The target was the flagellar hook-basal body complex protein FliE from Thermosulfurimonas.

Target sequence: MKVQNLSLKAWPDLLAPPDKKSRGFEDLLRTKLREVDQDQKEALFRLRAFAAGKDTDVAGLSLALARAELSFRMVLRIRNKILEAYQEIMRMQI

Starting minibinder sequence: MKKKKKKKKKKKKIIEEIRVIVEGFDRAIENGNLEEALELLVAAVAVLGRESREDNPELTAAYRIFYGQIAEALES

Predicted complex (target, then binder):
């Protein structure tokens, strides 16, 4: 199977909502954010099991914690971009 | 005169919706309710996309920049 290059330059065209195509971006966003939720739940589950002595896989726990941290940073970047857009709208005219 | 009032009223509506959503996001994070917080992020993106394209070039420009920034964040 050939590796397909993903280009972000095509995404803005898919996000232009003169019709129903804008739903694709919202669905993609929801899917990616659902992955963040799963990452957090997995890390918490493993942490609780490790603390209770039920799971001794330190490498697996470390990986889950790192993954959860990285995916949560993506959430914070999105929140900050929303705040930037909000602030820009606030500056337009009072 | 009526056009200036309509634009100002629409701007205030968008600002109010985004403010409520961001405040809800912060509360959801404080309460440990990540799933709700993530859905609120999706809602904020939807509001900006829906409102920014109707007869307002300034909002349309902000929308394009905003979408590009979100797309970059999703790639990482």
């Amino acid at each position: 199977m050939k590796v397909q290059n993903l280009s972000l330059k095509a995404w803005p065209d898919l996000l232009a909502p003169p019709d129903k195509k804008s739903r694709g971006f919202e669905d993609l966003l929801r899917t990616k954010l659902r992955e963040v939720d799963q990452d957090q739940k997995e890390a918490l589950f493993r942490l609780r099991a490790f603390a209770a002595g039920k799971d001794t896989d330190v490498a697996g726990l470390s990986l889950a914690l790192a993954r959860a941290e990285l995916s949560f940073r993506m959430v914070l970047r999105i929140r900050n971009k929303i705040l930037e857009a909000y602030q820009e709208i606030m500056r337009m005219q009072i | 005169m009526k056009k200036k009032k309509k634009k100002k009223k629409k701007k205030k509506k968008i600002i109010e919706e985004i403010r409520v959503i961001v405040e809800g996001f912060d509360r959801a994070i404080e309460n440990g309710n990540l799933e709700e917080a993530l859905e609120l992020l999706v809602a904020a993106v939807a509001v900006l996309g829906r409102e920014s394209r109707e007869d307002n070039p300034e909002l349309t420009a902000a929308y394009r920049i905003f979408y590009g920034q979100i797309a970059e964040a999703l790639e990482s």

Every structure and binding effect described here was predicted by computation, not measured.

In the first step, I14V with I70H appeared highly detrimental to predicted binding. Binder I14, in helix 1, had only grazed target I89, whereas I70, in helix 3, had packed against target F25, I78 and K81. The variant could not be placed reliably. A polar histidine may have suited that largely nonpolar site poorly, although neither substitution was tested alone. The starting design remained the incumbent.

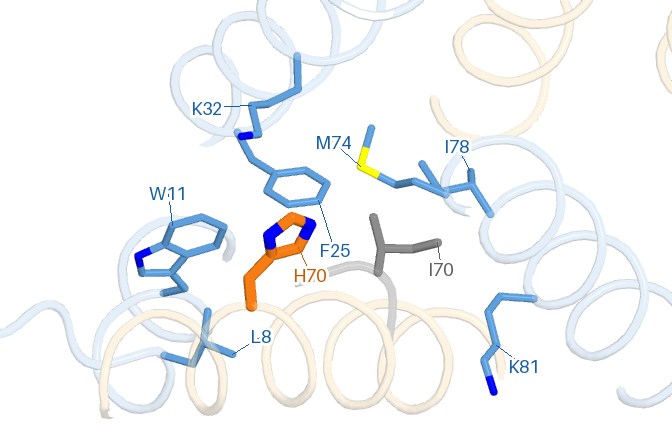
I70H overlaid on the earlier pose near target F25, I78 and K81, with the old side chain gray, the new one orange and target residues blue. Dashes in these pictures mark polar contacts in a single prediction; the discussion ignores those that don't recur across predictions.

With L74I in the binder, affinity was predicted to fall. L74, in helix 3, had rested against target F25, L29 and K32, and the variant had no dependable pose. Isoleucine is similarly hydrophobic but branches nearer the backbone, suggesting that shape mattered here.

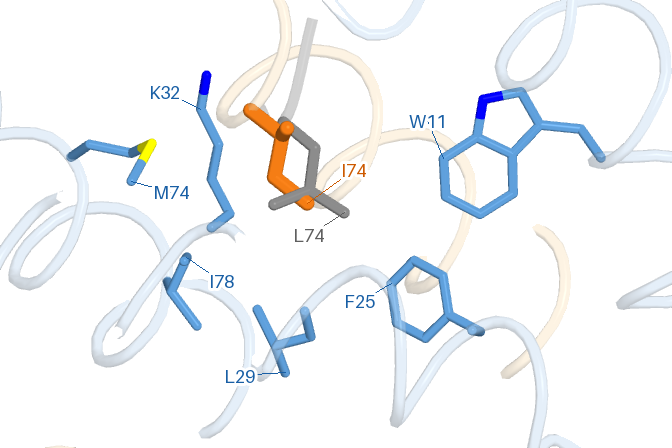
L74I beside target F25, L29, K32 and M74.

For K11E, the direction of predicted binding was sharply downward. Binder K11, in helix 1, had hydrogen-bonded to the backbone of target I89 and lain against I89 and M90. No reliable complex emerged, possibly because glutamate cannot donate that hydrogen bond.

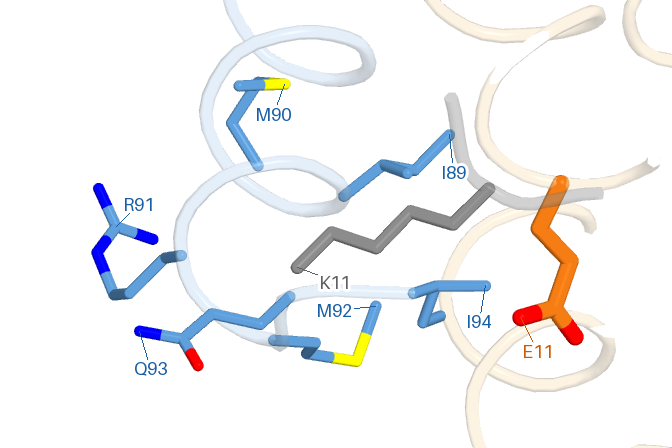
K11E alongside the target segment from I89 to I94.

When L41F was introduced, modelled affinity fell steeply. L41, in binder helix 2, had nestled among target L33, I78, R79 and I82. The variant's binding mode was unresolved, but a rigid aromatic ring may have fitted this space poorly.

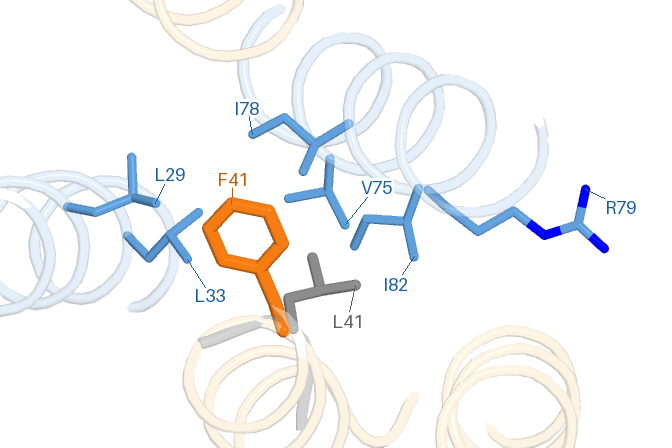
L41F among target L33, I78, R79 and I82.

K11D with R53L appeared detrimental to predicted binding. Binder K11 had bonded to the backbone of target I89, and R53, in helix 2, had touched target A16. No trustworthy pose was obtained. Aspartate, like glutamate, lacks lysine's donor group, but its effect could not be separated from that of R53L.

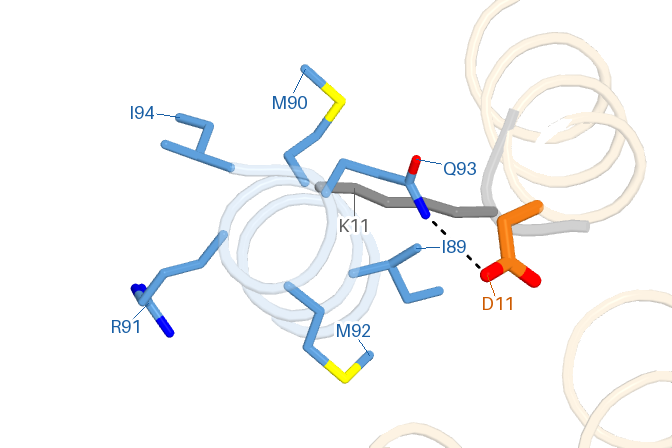
K11D near target I89, M90 and their neighbours.

A binder carrying L34N and L38V was expected to lose affinity. In helix 2, binder L34 had packed against target Q40 and F72, whereas N34 hydrogen-bonded to target D37. Binder L38 had reached target L33, D37 and V75, of which the shorter V38 kept only L33. The new hydrogen bond and an added salt bridge from binder E39 to target R34 apparently did not repay the lost packing.

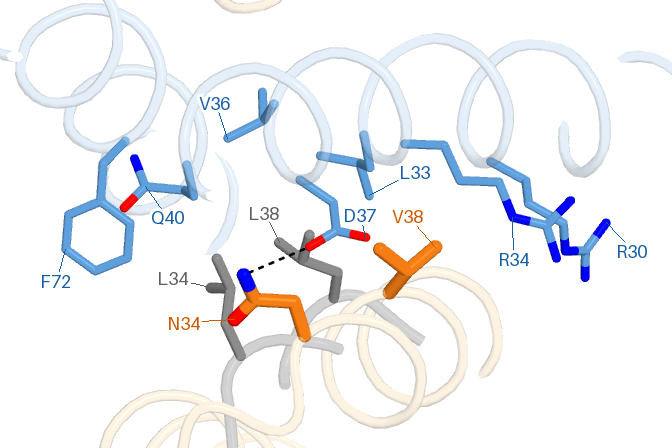
L34N and L38V with target L33, D37, Q40 and F72.

For L41M, computed binding moved strongly downward. The binder's leucine had contacted target L33, I78, R79 and I82, and the methionine variant could not be positioned with confidence. Since a flexible nonpolar chain also fared badly, the site seemed to favor leucine's branched shape over hydrophobicity alone.

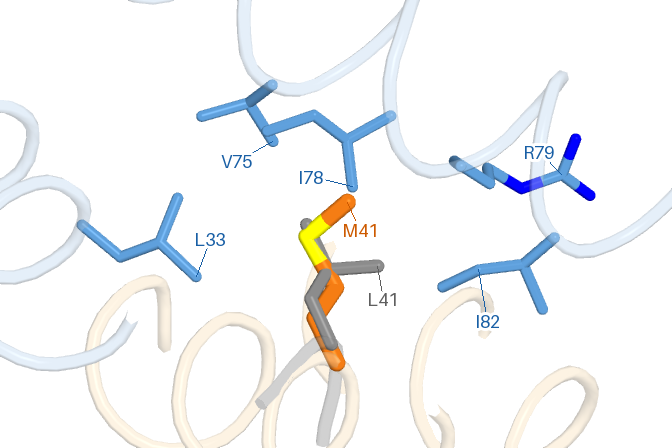
L41M surrounded by target L33, V75, I78, R79 and I82.

When L41F and Y67L were introduced together, predicted affinity fell. Binder L41 had sat between target L33 and I78, and Y67, in helix 3, had leaned on target F25. The decline was milder than with L41F alone, but with no reliable pose, the contacts could not explain why.

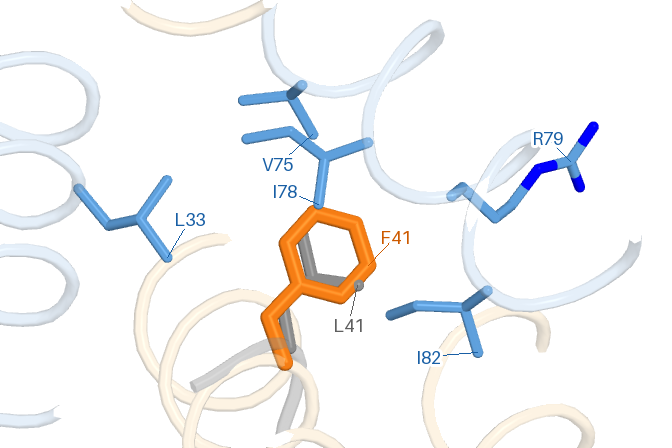
L41F facing target L33, V75, I78 and I82.

E39R with L74F appeared very harmful to modelled binding. Binder E39, in helix 2, had formed a salt bridge with target R30, while L74 had met target F25, L29 and K32. The variant had no credible placement. Repulsion between the arginines, crowding by the phenylalanine, or both could have been responsible.

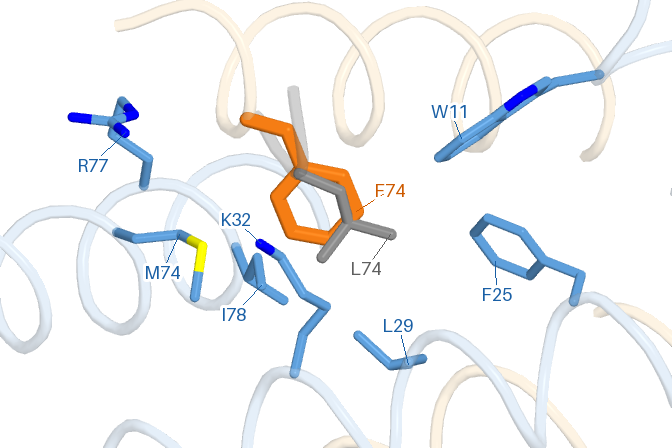
L74F overlaid on the earlier pose, near target F25, L29 and K32.

With L38R and L41Y in the binder, affinity was predicted to drop sharply. Together these leucines had covered a mostly hydrophobic surface including target L33, V75, I78 and I82. No dependable complex was found, plausibly because larger side chains bearing a charge or a hydroxyl are costly to bury there.

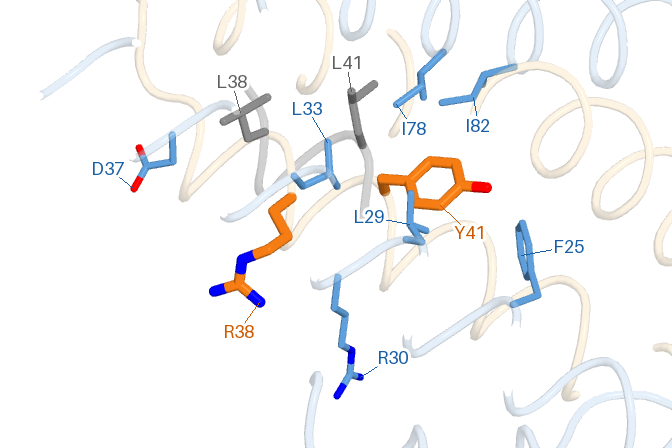
L38R and L41Y near target L29, R30, L33, D37 and I78.

For F66L with Q69E, the direction of predicted binding was strongly upward. In helix 3, binder L66 kept the phenylalanine's contacts with target K81, I82 and A85. Binder E69 stayed against target K81, now with a complementary charge, although it also lay near the like-charged target E84. Elsewhere, binder V45 gained target I82, binder A46 reached target E26, and binder R53 hydrogen-bonded to target S22, while binder I70 lost target K81. A smaller side chain and a charge attraction may have let the helices settle better, but neither substitution was isolated. Both were carried into the new incumbent.

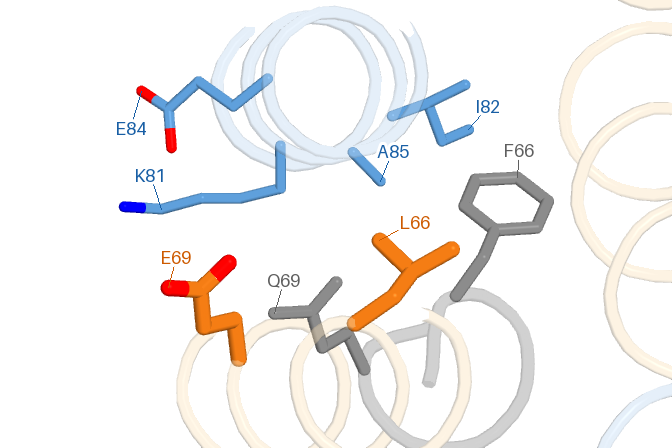
F66L and Q69E beside target K81, I82, E84 and A85.

When K7H and E39Q were added, modelled affinity fell steeply. Binder K7, in helix 1, had lacked a steady partner, and H7 touched target I94. Binder Q39 lost the salt bridge to target R30 and made no lasting contact instead. Binder A73 also gained target R77, while binder L41 lost target I82. The missing charge pair was a plausible cause, though not an isolated one.

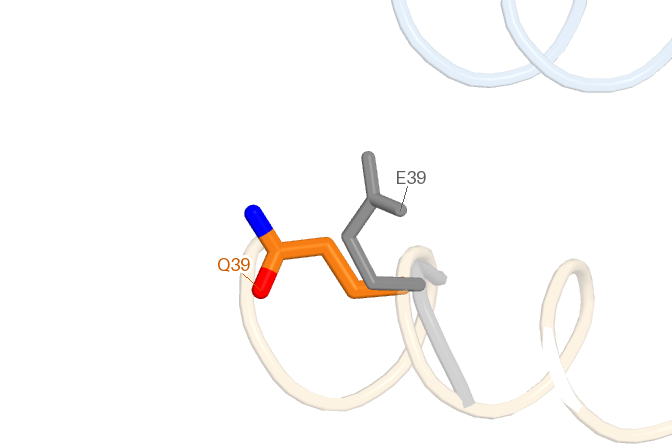
E39Q with the old binder overlaid on the new pose and no target residue near enough to be drawn.

K7N with A46K appeared unfavorable for predicted binding. Binder N7 only brushed target I94. In helix 2, K46 kept the alanine's contact with target E26 but brought a positive charge close to target R30, and binder V45 lost target I82. Repulsion from the arginine may have outweighed any attraction to the glutamate.

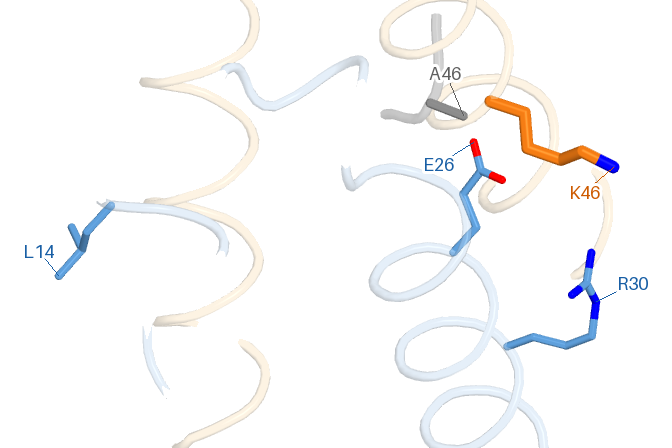
A46K with target L14, E26 and R30.

A binder carrying F25W and L74E was expected to bind far more weakly. Binder F25, in helix 1, had packed against target V75 and R79, and in this incumbent L74 lay against target L29, K32 and M74. The variant could not be placed reliably. Tryptophan may have been too large, or glutamate too polar for a partly hydrophobic site despite the nearby lysine.

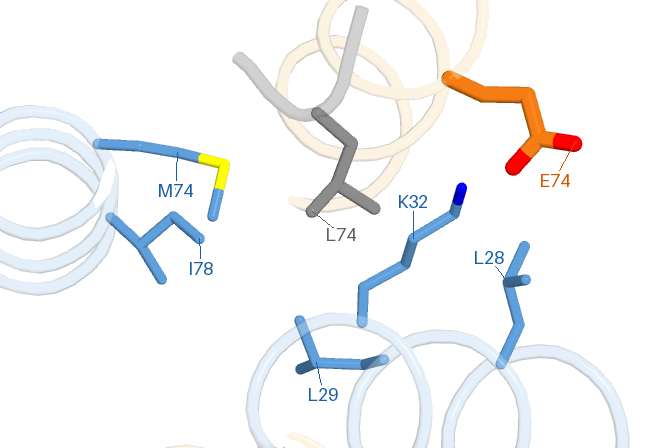
L74E overlaid on the earlier pose, near target L29, K32 and M74.

For V42F with L48T, computed binding moved sharply downward. In helix 2, binder F42 kept the valine's contacts with target L29 and R30 and added E26, while T48 lost the leucine's marginal contact with target A85 and I89. The pose shifted: binder L38 gained target V36, binder L41 exchanged target L33 for V75, and binder R53 lost its hydrogen bond to target S22. The bulky ring may have displaced the helix, although the polar threonine could also have contributed.

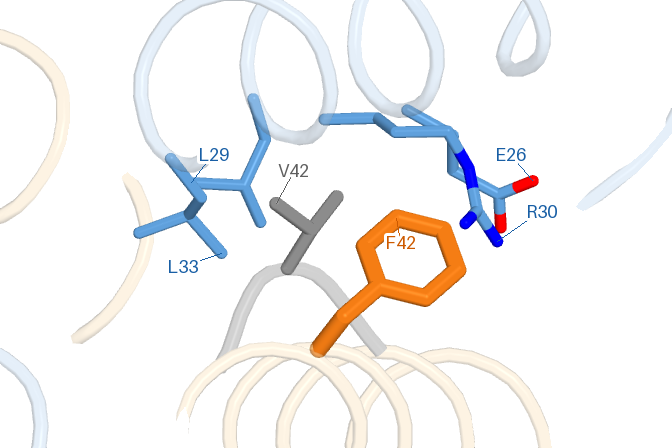
V42F against target E26, L29, R30 and L33.

When A71L was introduced, predicted affinity rose. Binder A71, in helix 3, had made no steady contact, whereas leucine reached target F25. The longer side chain probably helped by covering more of that aromatic ring, and no other contact was lost. The variant became the incumbent.

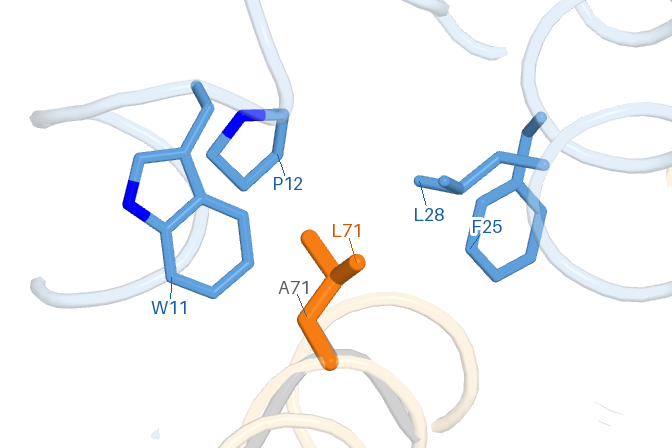
A71L with the old binder overlaid on the new pose, near target W11, P12, F25 and L28.

K7F with E69W appeared highly detrimental to modelled binding. In this incumbent, binder K7 rested on target I94, a contact that F7 did not keep. Binder W69 lay against target K81 and E84, removing the like-charge pairing with E84 but also any charge attraction to K81. That attraction may have been worth more than added bulk, though the change at position 7 left the cause uncertain.

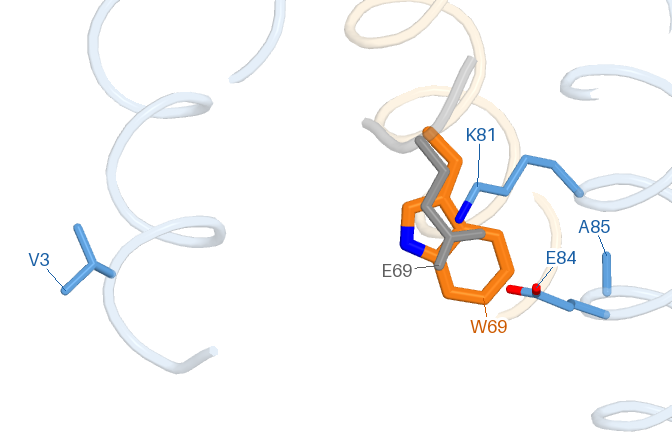
E69W beside target K81, E84 and A85.

With R19L and L41F in the binder, affinity was predicted to fall greatly. Binder R19, in helix 1, had lain against target Y86, and L41 had still occupied the site lined by target L33, I78, R79 and I82. No reliable pose resulted. This matched the behavior of L41F alone, so little could be inferred about R19L.

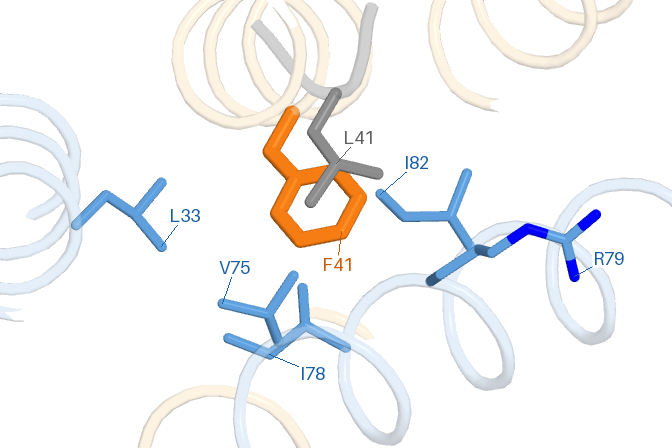
L41F with target L33, I78, R79 and I82 around it.

For I15L with L59F, the direction of predicted binding was upward. Binder L15, in helix 1, retained the isoleucine's contacts with target Y86, I89 and M90. In helix 3, F59 kept target I89 but lost M92. Binder F25 gained target L76, and binder L41 lost target I82. These contacts did not clearly explain the improvement, although a better fit around target I89 was possible. Both substitutions were kept.

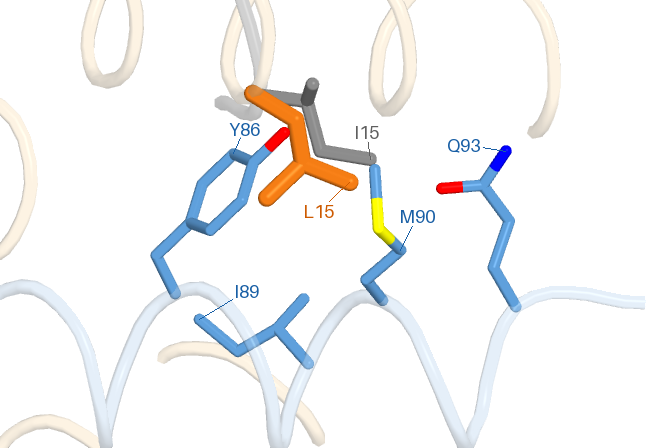
I15L near target Y86, I89, M90 and Q93.

The resulting design was the best overall. It carried I15L, L59F, F66L, Q69E and A71L, had a confidently modelled interface, and was predicted to bind far better than the starting design.

Final sequence: MKKKKKKKKKKKKILEEIRVIVEGFDRAIENGNLEEALELLVAAVAVLGRESREDNPEFTAAYRILYGEILEALES

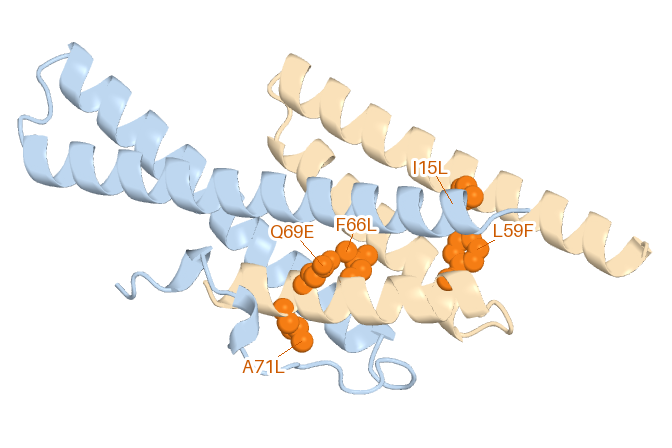
The final complex, with the target pale blue, the binder pale orange and side chains that differ from the start as orange spheres.

Overall, the predictions favored a binder that met FliE's helices with closely fitted hydrophobic side chains. The clearest preference was for leucine at binder position 41, against target L33, I78 and R79, where phenylalanine and methionine were each strongly disfavored. Leucine was also preferred to isoleucine at position 74, and to alanine at position 71, beside target F25. Paired substitutions gave less direct support for keeping binder F25, L34, L38, V42 and I70. They also favored L15 with F59 around target I89, and L66 with E69 around target K81, the pair that gave the largest predicted gain.

Among polar positions, the favored designs set binder acids opposite target bases: E39 with R30, E69 with K81 (a salt bridge in the final model), and the untested D26 with R79. They also kept binder R53, which hydrogen-bonded to target S22. The predictions argued against an acid at binder position 11, although K11 was no longer a steady contact in the final model. More tentatively, they disfavored positive charge near target R30, polar groups on the hydrophobic face, and larger aromatic side chains at binder positions 25, 42, 69 and 74.